Student: The target is an HTH gntR-type domain-containing protein from Eubacteriales, possibly just one domain of it: MMNWAIDTKERLYQKLADEIFFRVLHGEFPPGSKLPSRTVLIKEANTSQDTLRKALVQLTVQKVLFKTRQGVYVTSDEQVLKKVRQQYIERTISKCQSALKKVNCEANIQIENEFE

The starting minibinder is: SSSSFFSSFFTKKEIVKLLKELLKEIAMAPEVSDNLVRLFLELVIAVAAGGSKDDFEEAASDLEDALEAQGMKNAEKLLKKLKKAYKKYKKLN

The two are predicted to dock like this:
């Protein structure tokens, strides 16, 4: 059942990290709260244990999450959240610009072929 | 046919133009919304991937709701123009 994804620009774990971070920003995973267990997250996100592990590592390196004996927690540090939010925005705008450039390039090639 | 090709080409160029203008409105706002940027990306992917009309309509509806909620009236107008251009493009193709 694995879908053969051809676009490898964004790793699966980075997509998952962005999805978790988006839920942090919009209150599903509130600042200071305990993140759902790995078992719950794997099931809800329909993902693998390895993909989730990598996503959580990324968010921990970014200081969005931190690990304790009781589990993984969301930071209450607003400056961290603001910084990571800005990075997400910049990365996503870059993706938009790249996609638009590709669509525009494809259109130009079609008109060039018509006149050549 | 050449006439159909040129009509489709110009409609696609209008779509790209409107998408660029819409991104500018979202990205140049005093405080850029991460939700709007994410929803805009989904819309661009639907256009770029040559996806179904349903994929575009869903992405456009989600973005429209978010723009309205944030009072971004210029962006709302651009999205309405984009929806009309996309509908015309799909009829030609």
């Amino acid at each position: 059942m694995m879908n053969w994804a051809i676009d490898t620009k964004e790793r699966l774990y980075q997509k998952l990290a962005d999805e978790i971070f988006f839920r942090v920003l919009h209150g599903e995973f509130p600042p200071g709260s305990k993140l759902p267990s790995r078992t719950v997250l794997i099931k809800e996100a329909n993902t693998s244990q390895d993909t989730l592990r990598k996503a959580l590592v990324q968010l921990t390196v970014q200081k969005v999450l931190f690990k304790t004996r009781q589990g993984v927690y969301v930071t209450s540090d607003e400056q961290v959240l603001k910084k990571v939010r800005q990075q997400y925005i910049e990365r996503t705008i870059s993706k938009c610009q790249s996609a638009l450039k590709k669509v525009n390039c494809e259109a130009n090639i079609q008109i060039e072929n018509e006149f050549e | 046919s050449s006439s159909s090709f040129f009509s489709s080409f110009f409609t696609k160029k209008e779509i790209v133009k409107l998408l660029k203008e819409l991104l500018k409105e979202i990205a140049m706002a005093p405080e850029v919304s991460d939700n709007l940027v994410r929803l805009f990306l989904e819309l661009v992917i639907a256009v770029a991937a040559g996806g179904s009309k349903d994929d575009f309509e869903e992405a456009a509806s989600d973005l429209e709701d978010a723009l309205e909620a944030q009072g971004m009236k210029n962006a709302e107008k651009l999205l309405k123009k984009l929806k009309k251009a996309y509908k015309k493009y799909k009829k030609l193709n």

Every structure and binding effect we discuss is computed rather than measured.

The first step swaps F to A at position 9 and K to E at position 13, in the binder's first helix. F9 packs against target A107 and I111, while K13 hydrogen-bonds to target N104 and N108. In which direction does this push binding?

Tutor: Nowhere; predicted binding stays about level. A9 still reaches target I111, E13 only grazes the surface, and binder F5 and F6 slip off I111. The contacts don't explain why these losses cost so little. The starting design remains the running best.

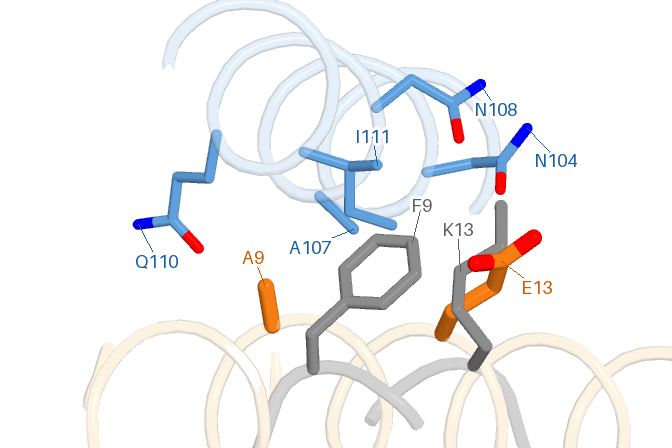
F to A at position 9 and K to E at position 13, with old side chains gray, new ones orange, and target residues including N104, A107, N108 and I111 blue. Dashes in these pictures mark polar contacts in a single prediction; the description keeps to bonds found in a majority of the models.

Student: In the second helix, take R to E at position 38, F to Y at position 40 and L to F at position 41. R38 salt-bridges to target E19 and rests on F22; F40 touches target C96; L41 covers target T92, K95 and C96. Before I order this, does it hurt binding?

Tutor: Yes, predicted binding suffers badly, and no reliable bound arrangement emerges. An acid facing target E19 plausibly turns attraction into repulsion, though the three swaps can't be separated. We keep none.

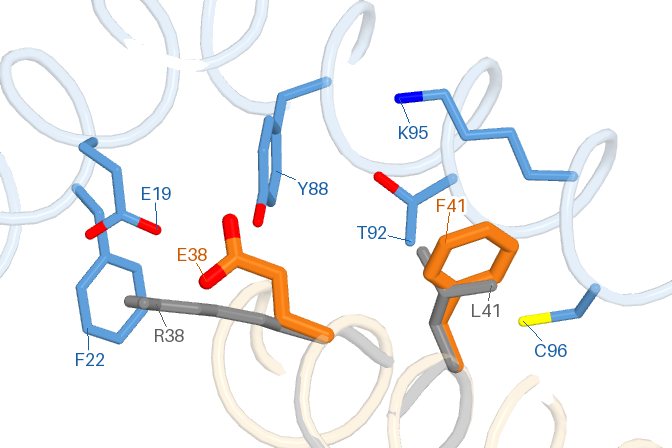
L to F at position 41 and R to E at position 38, overlaid on the earlier pose near target E19, F22, T92 and C96.

Student: Would F to L at position 6, R to N at position 38 and F to H at position 40 compromise the hold? F6 lies against target I111 and F115, R38 pairs with target E19, and F40 meets target C96.

Tutor: Unlikely; the modelled hold stays much the same, as does the running best. L6 retains target F115 and H40 retains C96. N38 loses the salt bridge but stays on target F22 and hydrogen-bonds to Y88, which may compensate.

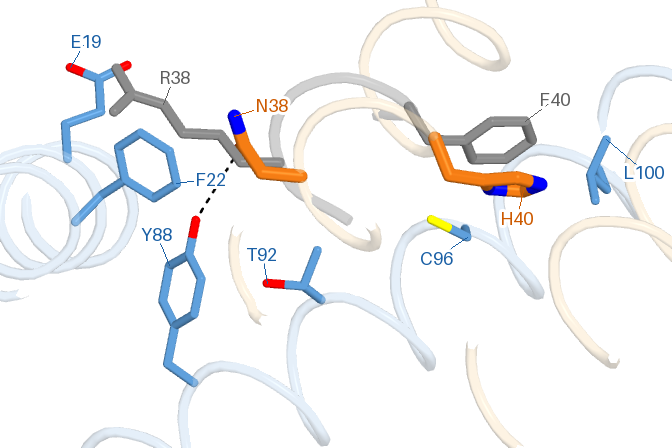
R to N at position 38 and F to H at position 40, near target E19, F22, Y88 and C96.

Student: Next come S to R at position 2, which barely reaches target E114, and K to Q at position 13, the partner of target N104 and N108. Tighter or looser?

Tutor: Neither, really, by prediction, so we keep neither. R2 hydrogen-bonds to the backbone of target E114, while Q13 finds no lasting partner. Twice now, K13's hydrogen bonds look dispensable.

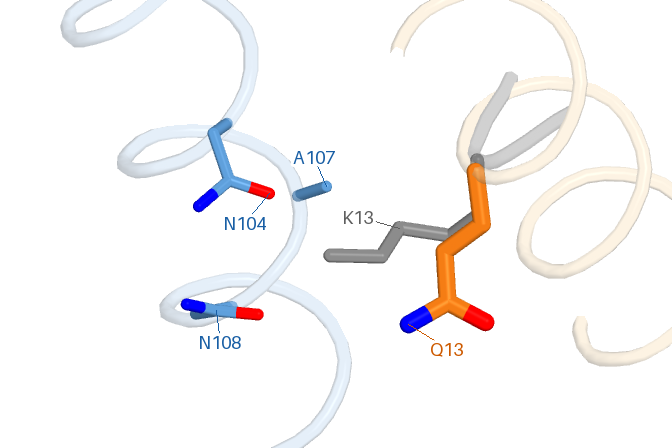
K to Q at position 13, beside target N104, A107 and N108.

Student: Consider F to Y at position 6, D to I at position 34 and R to M at position 38. F6 touches target I111 and F115, and R38 target E19 and F22. D34, in the second helix, salt-bridges to target R85, hydrogen-bonds to H26, and meets Y88 and I89. Which way does binding move?

Tutor: Sharply downward in the prediction, so these are dropped. Y6 holds only target F115, I34 touches target F22, L25, R85 and Y88, and M38 rests on Y88. Both salt bridges and the H26 hydrogen bond vanish, and the new nonpolar contacts apparently can't make up for them.

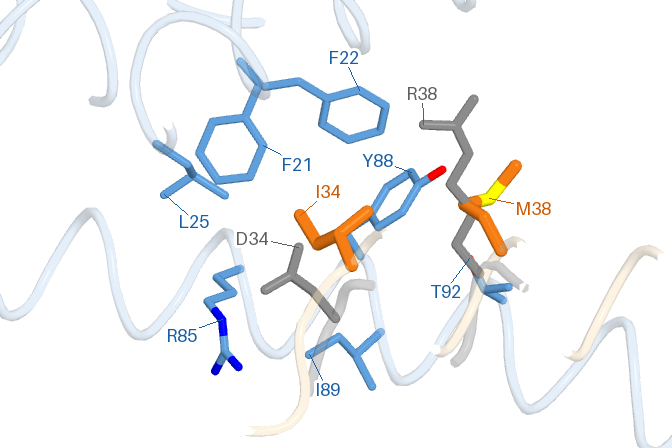
D to I at position 34 and R to M at position 38, among target F22, L25, R85 and Y88.

Student: Before I order F to Y at position 9 with N to Y at position 35, do they hurt binding? F9 sits on target A107 and I111, and N35 on target F22.

Tutor: No, they're predicted to help. Y9 keeps the same partners, Y35 spans target F22 and H26, and the backbone of binder A49 gains a hydrogen bond to target E106. The broader ring at 35 may contribute, but neither swap is tested alone. Both enter the running best.

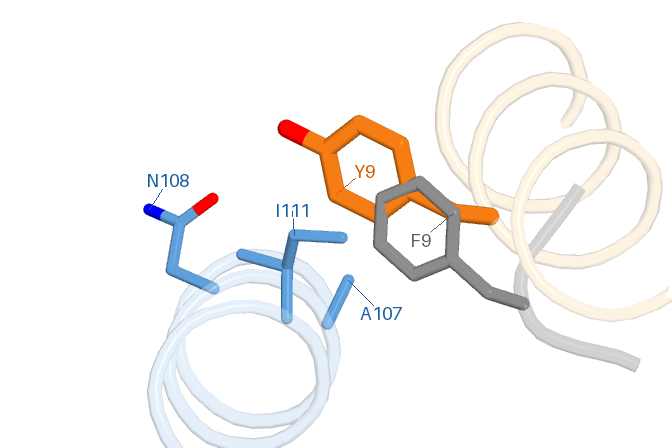
F to Y at position 9, beside target A107, N108 and I111.

Student: Would F to Y at position 5, F to A at position 40 and I to V at position 45 compromise that hold? F5 covers target Q110, I111 and E114, F40 now meets target C96 and L100, and I45 touches target I6.

Tutor: Unlikely; the predicted hold is about equal, and the running best stands. Y5 keeps only target E114, A40 brushes C96, and V45 loses touch. New contacts may offset this, including a hydrogen bond from binder Y9 to target N108.

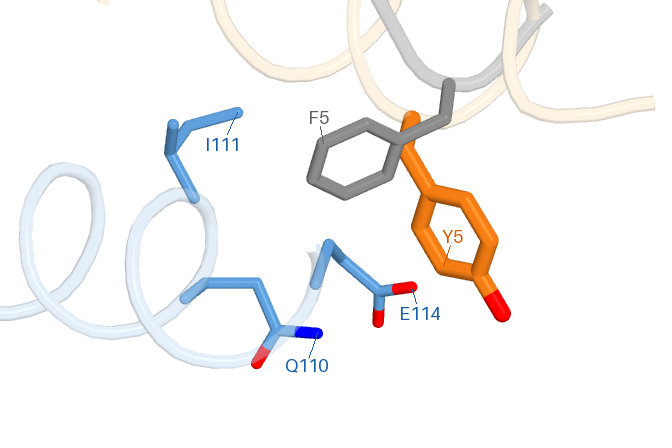
F to Y at position 5, beside target Q110, I111 and E114.

Student: Now F to I at position 6, against target I111 and F115, and V to I at position 32. That loop valine touches target I89, and its backbone hydrogen-bonds to R85. Tighter or looser?

Tutor: Neither, the predictions say, and we keep neither. Binder I6 only skims target I111, suggesting that the ring is optional. I32 preserves both of valine's interactions, as suits a similar branched side chain.

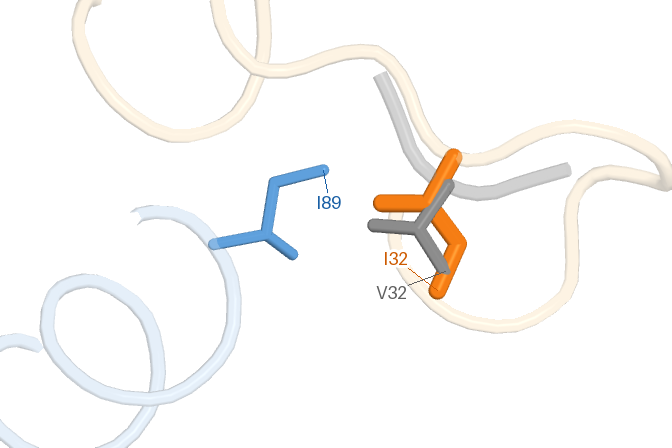
V to I at position 32, beside target I89.

Student: Where do F to A at position 5 and A to S at position 49 push binding? F5 lies over target Q110, I111 and E114; A49, in a loop, bonds through its backbone to target E106.

Tutor: Nowhere much, as modelled, so the running best stays. Binder A5 touches only target E114, while binder K12 picks up V103. S49 keeps the hydrogen bond, presumably because it needs no particular side chain.

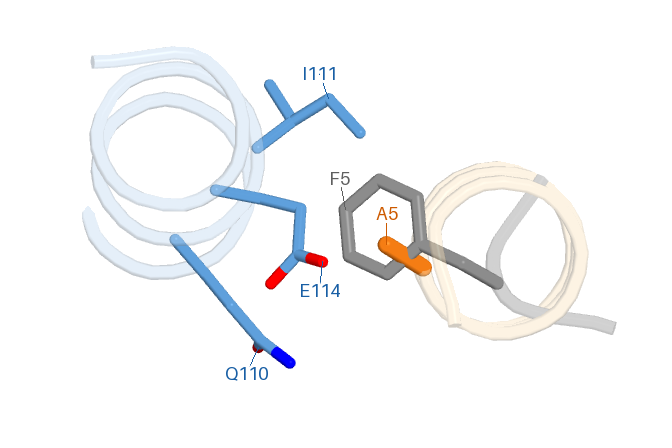
F to A at position 5, near target Q110, I111 and E114.

Student: Suppose I order F to L at position 6 and L to F at position 41. The old residues cover target I111 and F115, and target T92, K95 and C96, respectively. Does binding suffer?

Tutor: No, the computed effect is essentially neutral, and we move on without them. L6 holds target F115, and F41 keeps all of leucine's partners. A ring evidently fits there, which points suspicion for the second step toward its other swaps.

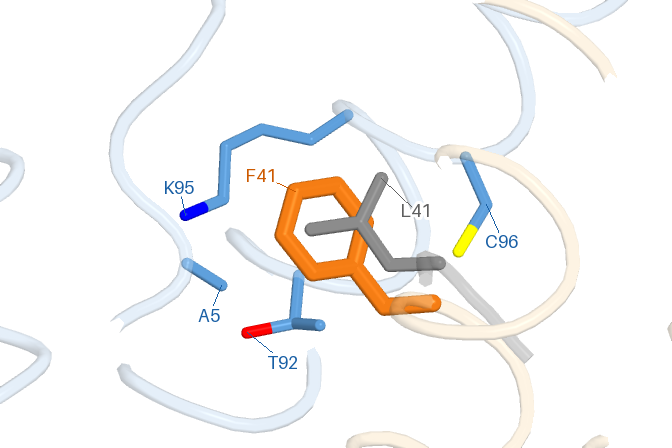
L to F at position 41, near target T92, K95 and C96.

Student: Would F to M at position 6 and L to R at position 23 compromise the hold? F6 touches target I111 and F115, and L23, in the first helix, touches target C96.

Tutor: Yes, probably severely: the prediction yields no trustworthy complex, so both are discarded. Position 6 has tolerated other nonpolar residues, making arginine the likelier cause. Burying a charge against a nonpolar patch is generally costly.

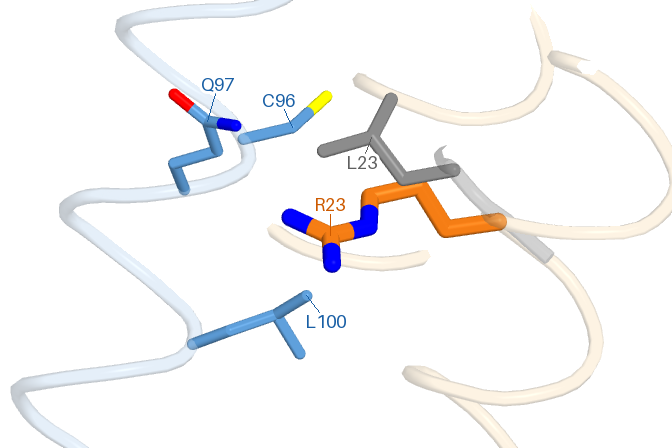
L to R at position 23, near target C96, Q97 and L100.

Student: Take F to V at position 5, V to A at position 32 and D to L at position 34. F5 covers target Q110, I111 and E114; V32 meets target R85 and I89; D34 bonds to target H26 and R85 amid L25, Y88 and I89. Tighter or looser?

Tutor: Much looser, by prediction, so none stays. V5 keeps only target E114, and A32 disengages. L34 touches target F22, L25, Y88 and I89 but leaves H26 and R85, and binder R38 ends up near the like-charged target R23. Since position 5 tolerates alanine, I suspect the losses at 32 and 34.

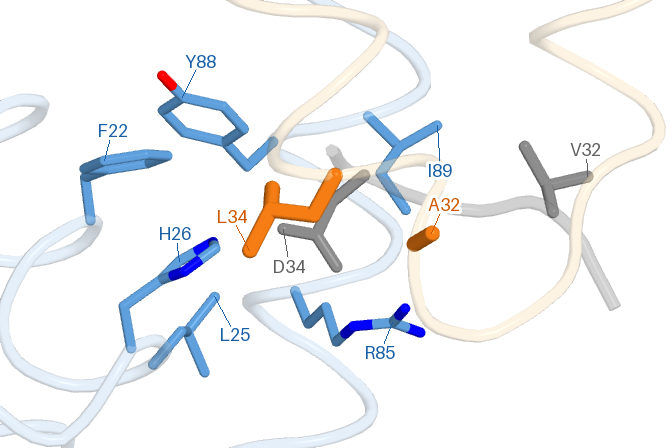
D to L at position 34 and V to A at position 32, near target F22, H26, R85 and I89.

Student: Which way does binding go with F to M at position 5, V to M at position 37 and L to A at position 41? F5 has its usual partners, V37 sits on target T92 and I93, and L41 on target T92, K95 and C96.

Tutor: Downward in the model, so the running best stands. M5 touches target I111 and E114, and M37 keeps valine's partners, but A41 hardly reaches target T92 and C96. Lost bulk at 41 is a plausible cause, though not an isolated one.

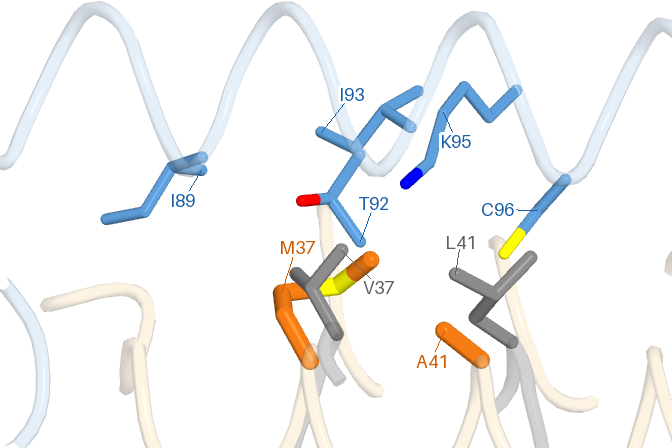
V to M at position 37 and L to A at position 41, near target T92, I93, K95 and C96.

Student: Before I order K to R at position 20, D to W at position 34 and F to M at position 40, do they hurt binding? K20 grazes target L100, D34 bonds to target H26 and R85, and F40 meets target C96 and L100.

Tutor: No, predicted binding improves, and all three join the running best. W34 spreads across target F22, L25, H26, R85 and I89, while R20 and M40 touch the target only lightly. Binder V32 loses its backbone hydrogen bond, and Y35 leaves target F22. Unlike isoleucine or leucine, tryptophan reaches both H26 and R85, so its broad ring may make up for the lost charge. Still, the credit belongs to the set.

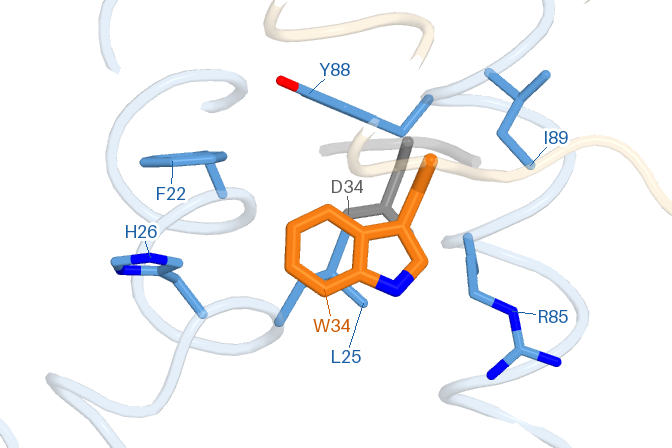
D to W at position 34, among target F22, L25, H26, R85 and I89.

Student: Would G to N at position 50, in a loop, and Q to N at position 70, in the third helix, compromise the hold? Neither old residue has a steady target partner.

Tutor: Unlikely; the expected hold is about the same, and neither is kept. Both asparagines also stay clear of the target, which probably explains it.

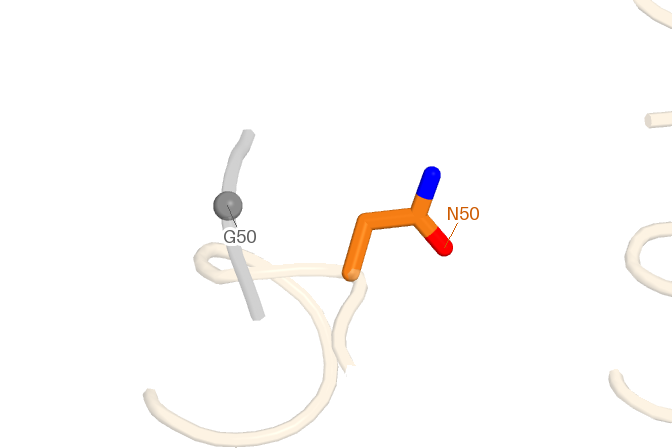
G to N at position 50, with the old binder overlaid on the new pose and no target residue close enough to draw.

Student: Next are V to A at position 37 and R to Q at position 38. V37 touches target T92 and I93; R38 pairs with target E19, rests on F22 and now hydrogen-bonds to Y88. Tighter or looser?

Tutor: Far looser, as predicted, so both are dropped. A37 trades target I93 for I89, and Q38 merely brushes target Y88 and T92. Asparagine at 38 keeps F22 and a Y88 hydrogen bond, whereas glutamine keeps neither. That may matter, as may the smaller residue at 37.

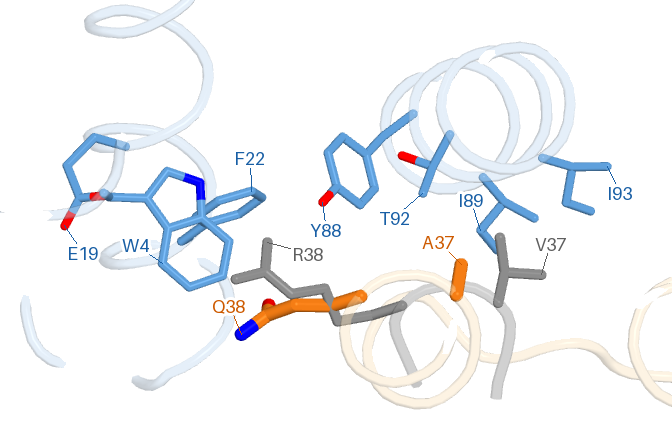
R to Q at position 38 and V to A at position 37, near target E19, F22, Y88, T92 and I93.

Student: In which direction do K to R at position 12, L to D at position 19 and A to G at position 49 push binding? K12 touches target V103, L19 packs against target L100, and A49 now barely meets target E106.

Tutor: Steeply downward; no dependable complex is predicted, and none is kept. Aspartate against the nonpolar target L100 is the likeliest problem, though the other swaps may contribute.

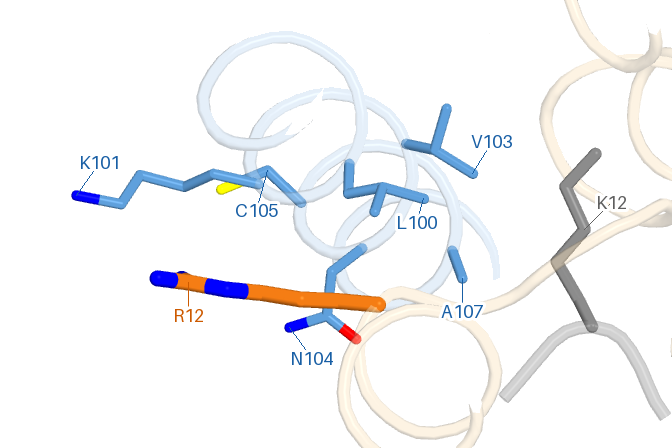
K to R at position 12, overlaid on the earlier pose near target L100, V103 and N104.

Student: Which design comes out best overall?

Tutor: The one carrying Y9, R20, W34, Y35 and M40, which is predicted to bind far better than the start: SSSSFFSSYFTKKEIVKLLRELLKEIAMAPEVSWYLVRLMLELVIAVAAGGSKDDFEEAASDLEDALEAQGMKNAEKLLKKLKKAYKKYKKLN

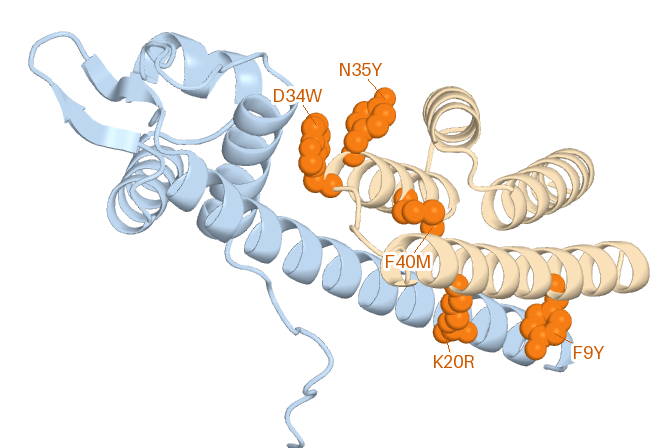
The final complex, with the target pale blue, the binder pale orange, and side chains that differ from the start as orange spheres.

Student: So what does this target want from a binder?

Tutor: The predictions favor nonpolar coverage of its helical surface from I89 to V103, supplied by binder L19, L23, V32, V37, L41 and V44. Leucine or phenylalanine serves at 41. At 34, they favor tryptophan spanning target F22, H26 and R85, with aspartate also workable. At 38, they favor arginine, which engages target E19, F22 and Y88, though asparagine is tolerated. Tyrosines at 9 and 35 help as a pair, while binder positions 5, 6, 13 and 40 look forgiving.

The predictions disfavor designs with a charge at 19 or 23, an acid, methionine or glutamine at 38, isoleucine or leucine at 34, or alanine at 32, 37 or 41. Each of those comes with other swaps, so every warning is an inference.